The target is a pectinesterase inhibitor domain-containing protein from Cuscuta.

Target sequence: MMIIFILFVASDPPLLVHSEKIIHPVLRGKKSTDNDGMGGDGGGNASLKKICEATEDAKLCVSTIFPLLKRRGGATTVQAVLEAGINASYELAKVGNAMAKKLAMGPTGGSEVKDCQGSFDDALYNINQTIEALKSQDVGTMNSMLSAVVSDMSDCDSSLAGNGSPLTNIGDKLANVTSICLGIVSQMEG

Starting antibody Fv, with heavy (HC) and light (LC) chains each numbered sequentially: VH: EVQLQQSGAELVRAGSSVKMSCKASGYDFTKFYMNWVKQRPGQGLEWIGYINPYTGRAKYNEKFKGKTTLTVDKSSSTAYMQLRSLTSEDSAVYFCARFSPSSKDARNTYWGQGTTLTVSS VL: DISMTQGTSSLSARLGDRVTISCRASQDIYNHVNWYQQKPDGTVSLLIYYSKKLQSGVPSRFSGSGSGTDYSLTISTLEQEDIATYFCQQFIGFKWTFGGGTKLEIK

Co-folded model of the target and the binder:
């Protein structure tokens, strides 16, 4: 006589909690470890690396922003890094919008592609509003507008439902770069 | 001064459709999202969705997909909400609300006066 | 989706009392919360935005506080015109969720 006891797994988290729709990485709170993490001395690549380590994806942050800072020149400040990140988001949104328009006119241009085109239009609008908020140092508005861009790309991804569209790749990259910008904005609040 | 003027009360039969309006004035209609909210008698507030008046694109609470269509007319600065396949559960007051996420602008959110919908069998 | 819970659906207080209404989010919302007042005639207006900021024209007896998941609206000295239902609302990603509301009455 053999009795097998199966131990209960400690937790069974809801599927939605692990969802890829986590829209606001900075709103989950990237902990500032201590004062050493906020040196802020403006040294070239070392300063960028320090700023990027406080974001959700330090590698993507550096690879995206470093070329833009090199072209710009001058000191590497939190504001300069943020401006570069917002510009990168804007360019990605323009590329995604143009791609969505082309696909919407083609034989694969179903309603899901047109919904995604709308999401890229909304993202462009929200990034432009972020640029205006940066001019006035309105951190709260920047947080909210960039969070809306992440939400726009989550909506696009949901509309495509994993159909393997090339829009998924550009939308994911836009969401990731935008989330990096949220991490940089959080460093402006102190 | 920001104002949102909603269309008048509606009495409609079950199974039909209704389209109500929200006319905006006192601001650039295309610069702010327009939200719609449902409130059944004696109940709380329930978000239906929003529309970006610049792009004309709407996003919906999942609960209201298929029930609701949001549109705008930029030339008249008017937002519209259409409800279809009406049932008694659709009897409610419906609000439009202009939203700005600005942390510096004291004009964050403005509400219309509400439109009462009564669905009869 | 982010849920918002107001722990009290109804509250009775006397004129001049200090009243506090609480609201809890299902996750950290980083002060992305507004408070609304709905008068008995059904009109809805903004009181507090971004957790703590007083809307223009709102009496200074209203204040907001909180952080993380826990937020509160306080009326320092209750007046007759404050009879209303009060709602908290989150707006992360421009997608809204309301608390269930707290009806405030004078006893």
């Amino acid at each position: 006589m053999m009795i097998i006891f199966i131990l209960f797994v400690a937790s069974d988290p809801p599927l939605l909690v692990h969802s890829e729709k986590i829209i606001h990485p900075v709103l989950r709170g990237k902990k500032s470890t201590d004062n050493d993490g906020m040196g802020g001395d403006g040294g070239g690549n070392a300063s960028l690396k320090k700023i990027c380590e406080a974001t959700e994806d330090a590698k993507l942050c550096v690879s995206t922003i470093f070329p833009l800072l090199k072209r710009r020149g001058g000191a590497t400040t939190v504001q300069a890094v943020l401006e570069a990140g917002i510009n990168a988001s804007y360019e990605l949104a323009k590329v995604g919008n143009a791609m969505a328009k082309k696909l919407a006119m083609g034989p694969t241009g179903g309603s899901e592609v047109k919904d995604c085109q709308g999401s890229f239009d909304d993202a462009l609008y929200n990034i432009n509003q972020t640029i205006e908020a940066l001019k006035s140092q309105d951190v709260g508005t920047m947080n909210s507008m960039l969070s809306a861009v992440v939400s726009d790309m989550s909506d696009c991804d949901s509309s495509l439902a994993g159909n393997g569209s090339p829009l998924t790749n550009i939308g994911d990259k836009l969401a990731n770069v935008t989330s990096i910008c949220l991490g940089i904005v959080s460093q402006m609040e102190g | 001064e920001v104002q949102l003027q909603q269309s008048g009360a509606e009495l409609v039969r079950a199974g039909s459709s209704v389209k109500m309006s929200c006319k905006a004035s006192g601001y650039d209609f295309t610069k702010f999202y327009m939200n719609w909210v449902k409130q059944r008698p004696g109940q709380g507030l329930e978000w239906i969705g929003y529309i970006n008046p610049y792009t004309g694109r709407a996003k919906y609470n999942e609960k209201f997909k298929g029930k609701t269509t949001l549109t705008v007319d930029k030339s008249s600065s008017t937002a519209y909400m259409q409800l279809r396949s009406l049932t008694s559960e659709d009897s409610a007051v419906y609000f439009c609300a202009r939203f700005s996420p600005s942390s510096k602008d004291a004009r964050n959110t403005y509400w219309g006066q509400g439109t009462t919908l009564t669905v009869s069998s | 989706d982010i849920s918002m819970t107001q722990g009290t659906s109804s509250l009775s207080a006397r004129l001049g009392d200090r009243v506090t209404i609480s609201c809890r989010a299902s996750q950290d919302i980083y002060n992305h919360v507004n408070w609304y007042q709905q008068k008995p005639d059904g009109t809805v207006s903004l009181l507090i935005y971004y957790s703590k900021k007083l809307q223009s024209g709102v009496p200074s007896r209203f204040s907001g506080s909180g952080s993380g998941t826990d937020y509160s609206l306080t009326i320092s000295t209750l007046e007759q015109e404050d009879i209303a239902t009060y709602f908290c609302q989150q707006f992360i990603g421009f997608k809204w969720t309301f608390g269930g509301g707290t009806k405030l009455e004078i006893k």

All structures and binding changes here are computed predictions, not measurements.

## Mutant 1

Does changing HC Thr55 to Arg and HC Arg57 to Asp help or hurt?

Result: It hurts predicted binding badly, so the starting design remains the template, the best design so far. There, HC Thr55 touches target Asp121 and hydrogen-bonds to Asp122, while HC Arg57 rests against target Gly118. The mutant cannot be placed reliably, perhaps because this acidic patch repels the new Asp.

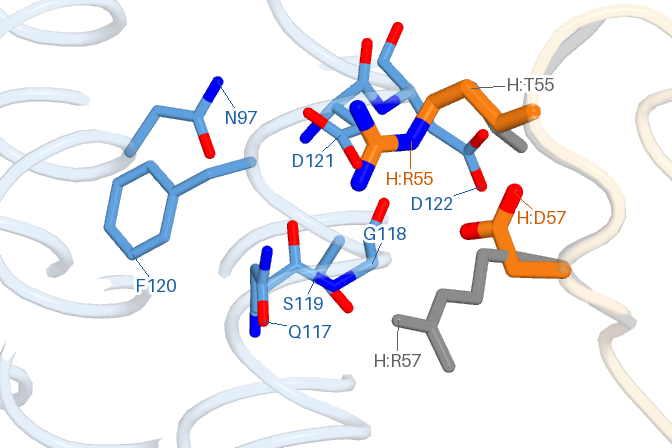
HC Thr55 to Arg and Arg57 to Asp are overlaid on the template's pose, with old side chains gray, new ones orange and target residues, including Gly118, Asp121 and Asp122, blue. The close-ups each come from a single predicted structure, whose polar contacts are dashed; the text follows the consensus of the predictions, so the two can differ.

## Mutant 2

Do HC Asn52 to Arg and LC Gly93 to Leu affect binding?

Result: They seem to: modelled binding weakens sharply. In the template, HC Asn52 hydrogen-bonds to target Asp122, and LC Gly93 grazes target Ser147, Ala148 and Ser151. Leucine may crowd that helix, but no dependable pose emerges and neither mutation is tested alone.

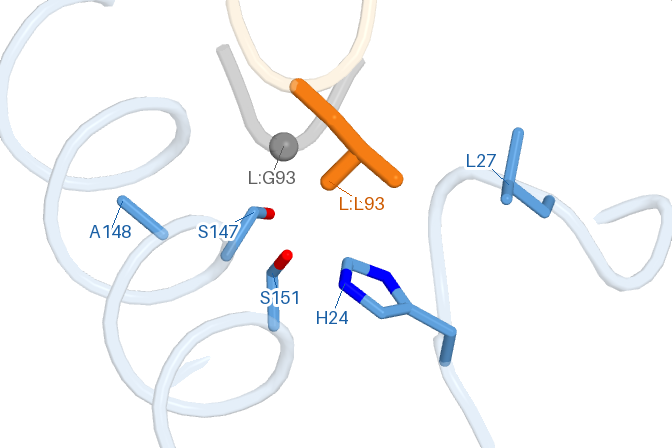
LC Gly93 to Leu is shown with target Ser147, Ala148 and Ser151.

## Mutant 3

Do HC Ser103 to Gly, LC Asp28 to Ile and LC Gly93 to Pro reduce affinity?

Result: Yes, predicted affinity falls steeply. Glycine lacks the hydroxyl that HC Ser103 offers target Asp138, while LC Asp28 only brushes target Leu27. Proline could also distort its loop, though the mutant's structure is too uncertain to tell.

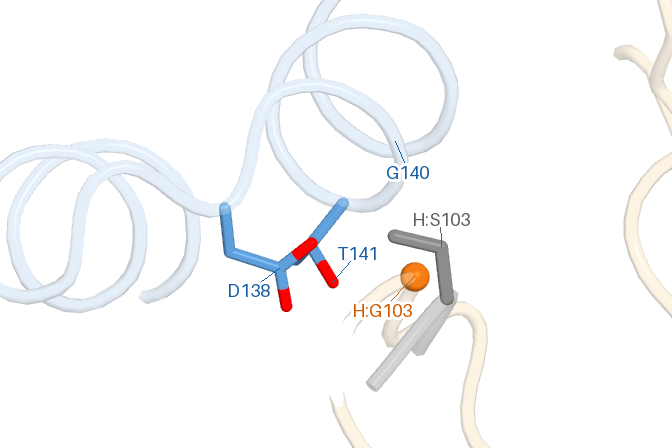
HC Ser103 to Gly appears with target Asp138, Gly140 and Thr141.

## Mutant 4

Do HC Asn52 to Trp, Pro101 to Thr and Ser103 to His help or hurt?

Result: Neither; predicted binding is about the same, and the template stays. The antibody adopts a different pose. HC residue 52 leaves target Asp122 for the stretch from Glu53 to Glu56, HC Thr101 hydrogen-bonds to target Glu56 and Ser179, and HC His103 meets target Ser154. This says little about how these residues suit the original site.

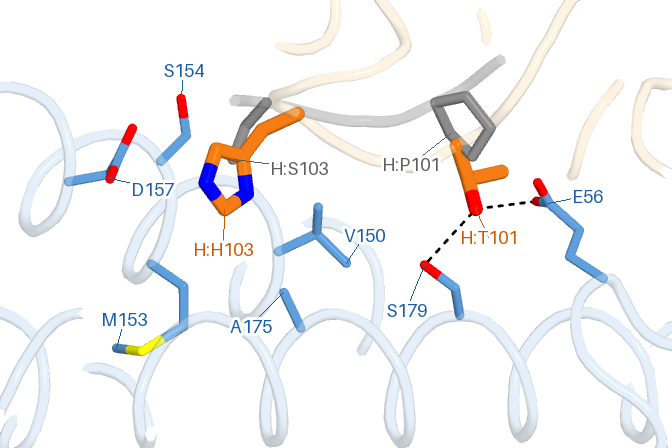
HC Ser103 to His and Pro101 to Thr appear with target Glu56, Ser154 and Ser179, the template overlaid on the new pose.

## Mutant 5

Do HC Thr30 to Val, LC Ile92 to Ser and LC Gly93 to Lys alter binding?

Result: Apparently so: computed binding is much weaker, with no trustworthy pose. HC Thr30 has little contact to lose, but LC Ile92 leans on target Leu27. Serine would shrink that hydrophobic contact, and lysine may not fit where glycine does.

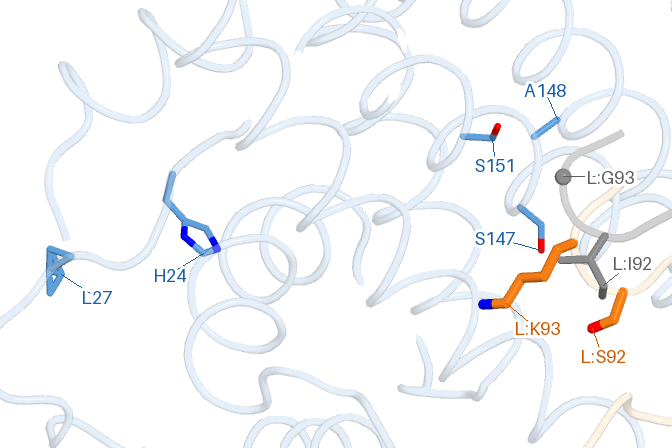
LC Gly93 to Lys and Ile92 to Ser are drawn with target Leu27, Ser147 and Ser151.

## Mutant 6

Do HC Ser103 to Val, LC Gly93 to Lys and LC Phe94 to Glu lower affinity?

Result: Yes, expected affinity drops greatly, and the pose is unresolved. Valine cannot make the side-chain hydrogen bond from HC Ser103 to target Asp138. LC Phe94 covers target Ser144, Met145 and Ala148, a largely nonpolar spot that probably suits glutamate poorly. LC Gly93 is also replaced again.

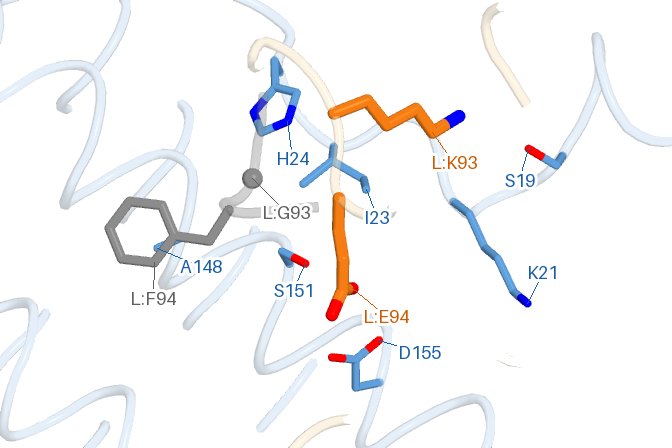
LC Phe94 to Glu and Gly93 to Lys are overlaid on the template's pose near target Ala148, Ser151 and Asp155.

## Mutant 7

Do HC Lys31 to Met, Asn52 to Lys and Ser103 to Tyr help or hurt?

Result: They hurt severely in the prediction, which finds no convincing pose. HC Lys31 holds target Tyr125 through its backbone, as methionine could. The side-chain bonds from HC Asn52 and Ser103 to target Asp122 and Asp138 look more vulnerable, but the cause is unclear.

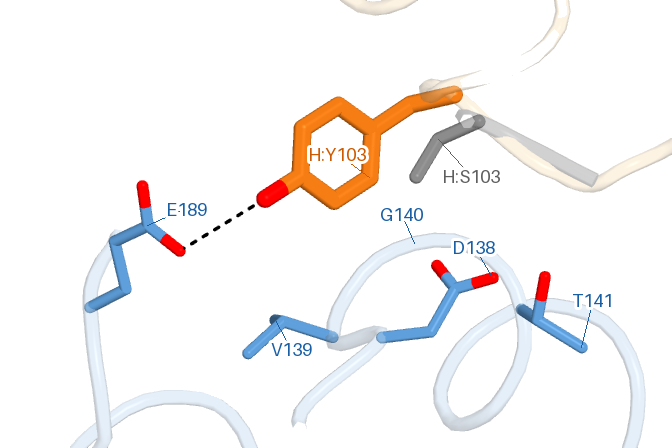
HC Ser103 to Tyr is shown with target Asp138, Gly140 and Thr141.

## Mutant 8

Do HC Thr30 to Met and LC Phe94 to Met affect binding?

Result: They seem to: predicted binding improves greatly, and this mutant becomes the template. HC residue 30 still only skims target Tyr125, and LC Met94 covers target Ser144, Met145 and Ala148 just as phenylalanine does.

Elsewhere, HC Pro101 gains a backbone hydrogen bond with target Thr141, and HC Asn52 trades its bond to target Asp122 for contact with Tyr125. Flexible methionine may let the interface settle better, but the contacts do not clearly explain so large a gain.

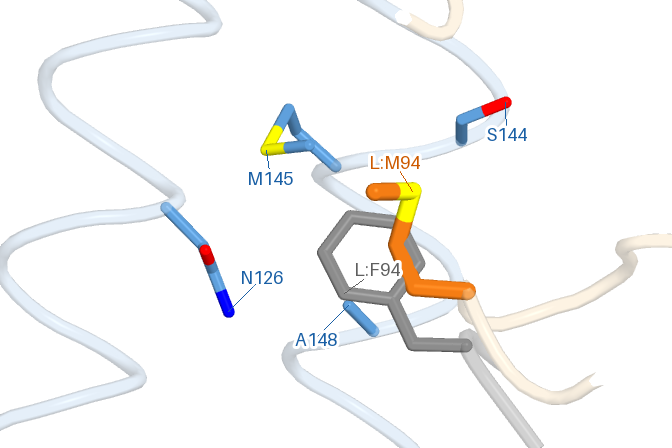
LC Phe94 to Met appears with target Ser144, Met145 and Ala148.

## Mutant 9

Do LC Tyr30 to Arg, Phe91 to Asp and Ile92 to Leu reduce affinity?

Result: No, they raise predicted affinity, and all three join the template. Beforehand, these positions make marginal contact at most. In the shifted pose, LC Arg30 hydrogen-bonds to target Asn143, Ser186 and the Leu182 backbone. The LC Asp91 backbone bonds to target Ser144, and LC Leu92 lies against target Asn143 and Ser147.

Arginine's reach and multiple hydrogen-bond donors plausibly suit this polar surface, although the credit belongs to the whole set.

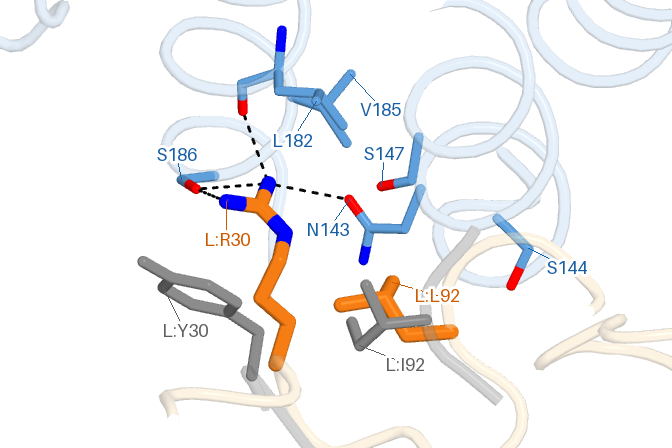
LC Tyr30 to Arg and Ile92 to Leu appear with target Asn143, Ser147, Leu182 and Ser186, the earlier template overlaid on the new pose.

## Mutant 10

Do HC Tyr33 to Ala and Pro101 to Thr help or hurt?

Result: They hurt modelled binding heavily, leaving the pose uncertain. HC Tyr33 sits against target Tyr125 and hydrogen-bonds to Asn126, using a ring and hydroxyl that alanine lacks. Replacing HC Pro101, which touches target Ser144, may also loosen its loop.

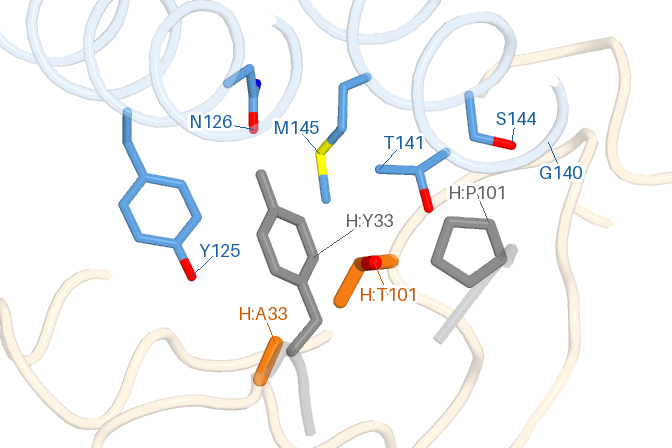
HC Pro101 to Thr and Tyr33 to Ala are overlaid on the template's pose near target Tyr125, Asn126 and Ser144.

## Mutant 11

Do HC Ser102 to Thr and LC Tyr50 to Arg change binding?

Result: They appear to: predicted binding is far weaker, with no reliable placement. HC Ser102 hydrogen-bonds to target Asp138, while LC Tyr50 covers target Gly140 and bonds to Glu189. Arginine could pair with the glutamate, but may fit over glycine less well than a flat ring.

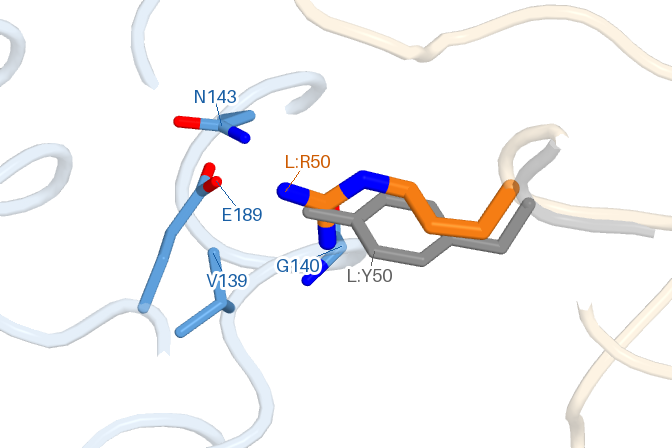
LC Tyr50 to Arg is overlaid on the template's pose near target Val139, Gly140 and Glu189.

## Mutant 12

Do HC Pro101 to Gln and LC Leu92 to Ile lower affinity?

Result: Yes, computed affinity falls a long way. HC Pro101 contacts target Ser144, and LC Leu92 contacts target Asn143 and Ser147. Proline's rigidity or leucine's shape may matter along this helix, but there is no credible mutant pose to check.

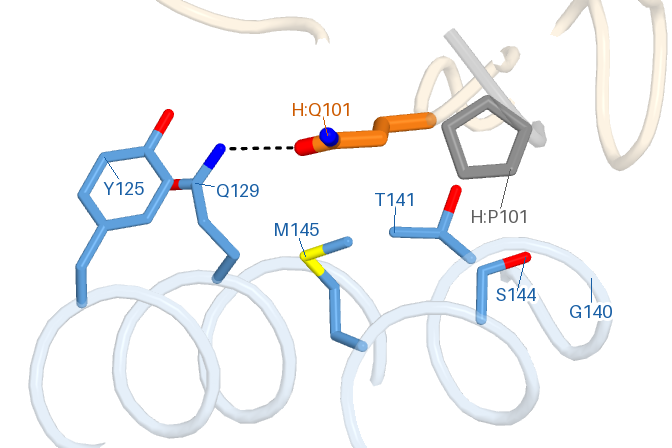
HC Pro101 to Gln is drawn with target Thr141, Ser144 and Met145.

## Mutant 13

Do HC Thr55 to Arg, HC Arg57 to Asn and LC Lys95 to His help or hurt?

Result: They hurt predicted binding greatly, and no clear pose emerges. In the template, target Asp122 takes a hydrogen bond from HC Thr55 and a salt bridge from HC Arg57, while LC Lys95 hardly reaches target Ser151. Neutral asparagine cannot keep that bridge, and arginine at HC position 55 may be too bulky, as in mutant 1.

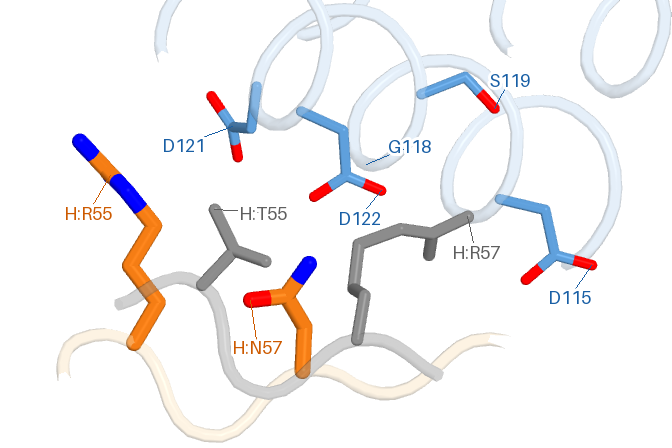
HC Arg57 to Asn and Thr55 to Arg are overlaid on the template's pose near target Asp115, Gly118 and Asp122.

## Mutant 14

Do HC Asn52 to Arg and LC His32 to Asn affect binding?

Result: They seem to: modelled binding improves, and both enter the template. With a shift in pose, HC Arg52 replaces a hydrogen bond to target Asp122 with salt bridges to Asp121 and Asp122, still touching Tyr125. LC Asn32 keeps histidine's bonds to target Gly140 and Asn143 but loses the one to Ser144.

Charge pairing is a plausible source of the gain. Mutant 2 carries the same arginine, so its loss may reflect LC Gly93 to Leu or the older template.

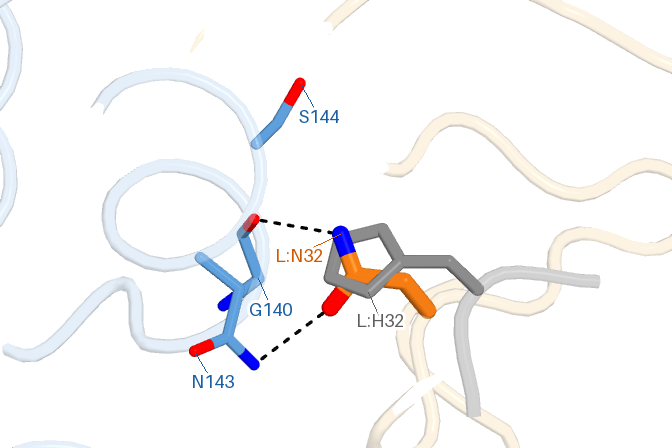
LC His32 to Asn is shown with target Gly140, Asn143 and Ser144.

## Mutant 15

Do HC Lys31 to Leu, Tyr33 to Val and Ser102 to His reduce affinity?

Result: Yes, they reduce predicted affinity. HC Leu31 keeps the backbone bond to target Tyr125, and HC His102 still engages target Asp138 while adding Ser136. HC Val33, however, loses tyrosine's hold on target Tyr125 and Asn126, which is the likeliest cost.

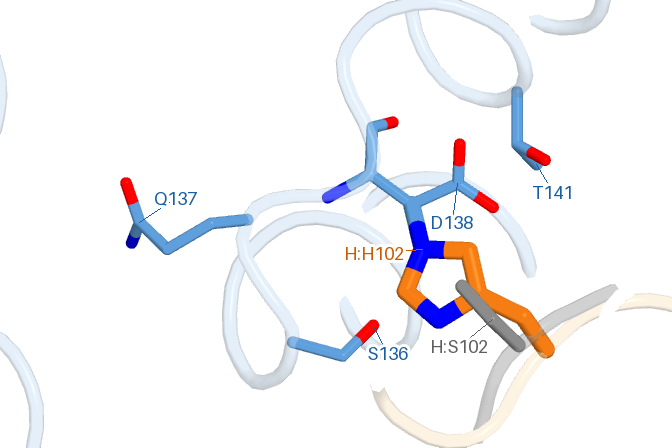
HC Ser102 to His appears with target Ser136 and Asp138, the template overlaid on the new pose.

## Mutant 16

Do HC Tyr33 to Pro and Arg52 to Leu help or hurt?

Result: They hurt computed binding. Both new residues still touch target Tyr125, but the hydrogen bond to Asn126 and the salt bridges to Asp121 and Asp122 vanish from these positions. Nonpolar contact alone seems a poor substitute.

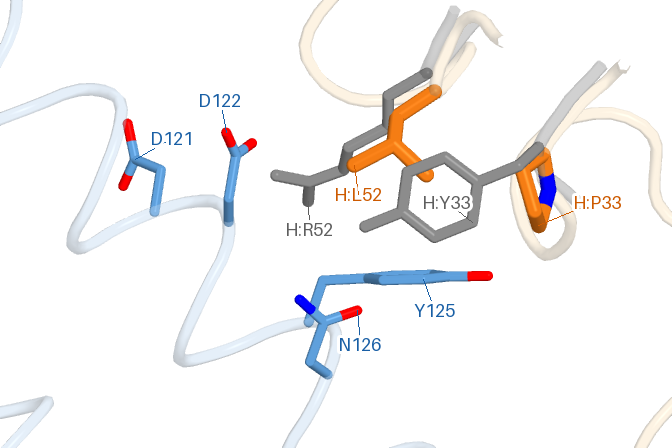
HC Arg52 to Leu and Tyr33 to Pro are drawn with target Asp121, Asp122, Tyr125 and Asn126.

## Mutant 17

Do HC Tyr33 to Phe and LC Lys53 to Arg alter binding?

Result: Apparently so: predicted binding weakens sharply. HC Phe33 stays against target Tyr125 but has no hydroxyl for Asn126, and salt bridges from HC Arg52 and Arg57 to target Asp121 and Asp115 also disappear. LC residue 53 loses only a faint contact with target Gly190, so the missing hydroxyl is the stronger suspect.

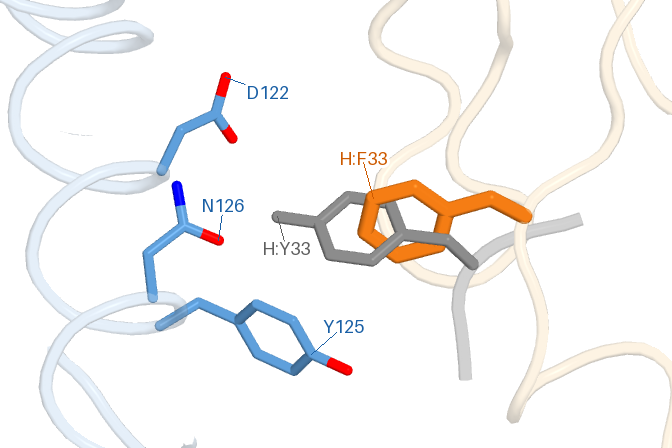
HC Tyr33 to Phe is shown with target Asp122, Tyr125 and Asn126.

## What the target wants

The best design is mutant 14, predicted to bind far better than the start. It carries HC Thr30 to Met and Asn52 to Arg, plus LC Tyr30 to Arg, His32 to Asn, Phe91 to Asp, Ile92 to Leu and Phe94 to Met.

Final sequence: VH: EVQLQQSGAELVRAGSSVKMSCKASGYDFMKFYMNWVKQRPGQGLEWIGYIRPYTGRAKYNEKFKGKTTLTVDKSSSTAYMQLRSLTSEDSAVYFCARFSPSSKDARNTYWGQGTTLTVSS VL: DISMTQGTSSLSARLGDRVTISCRASQDIRNNVNWYQQKPDGTVSLLIYYSKKLQSGVPSRFSGSGSGTDYSLTISTLEQEDIATYFCQQDLGMKWTFGGGTKLEIK

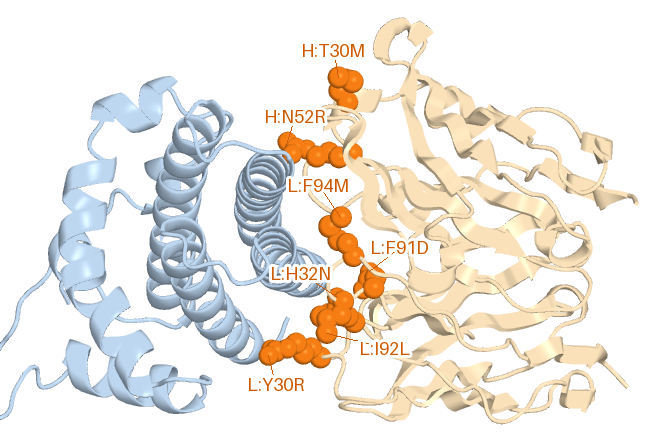
The whole complex shows the target pale blue, the antibody pale orange and the mutated side chains as orange spheres.

The predictions favor positive side chains aimed at the target's aspartates: HC Arg52 and Arg57 at target Asp115, Asp121 and Asp122, HC Lys59 at target Asp152 and Asp155, and HC Arg107, helped by the HC Ser102 hydroxyl, at target Asp138. They also favor HC Tyr33, with a ring for target Tyr125 and a hydroxyl for Asn126.

Along target Gly140 to Ala148, they favor hydrogen-bond donors at LC Arg30 and Asn32, an aromatic ring at LC Tyr50, and nonpolar contact from LC Leu92, LC Met94 and HC Pro101.

They disfavor replacing HC Tyr33, HC Arg57 or LC Gly93, putting arginine at HC position 55, and placing an acid at LC position 94. Every mutant combines mutations, so each of these preferences remains an inference.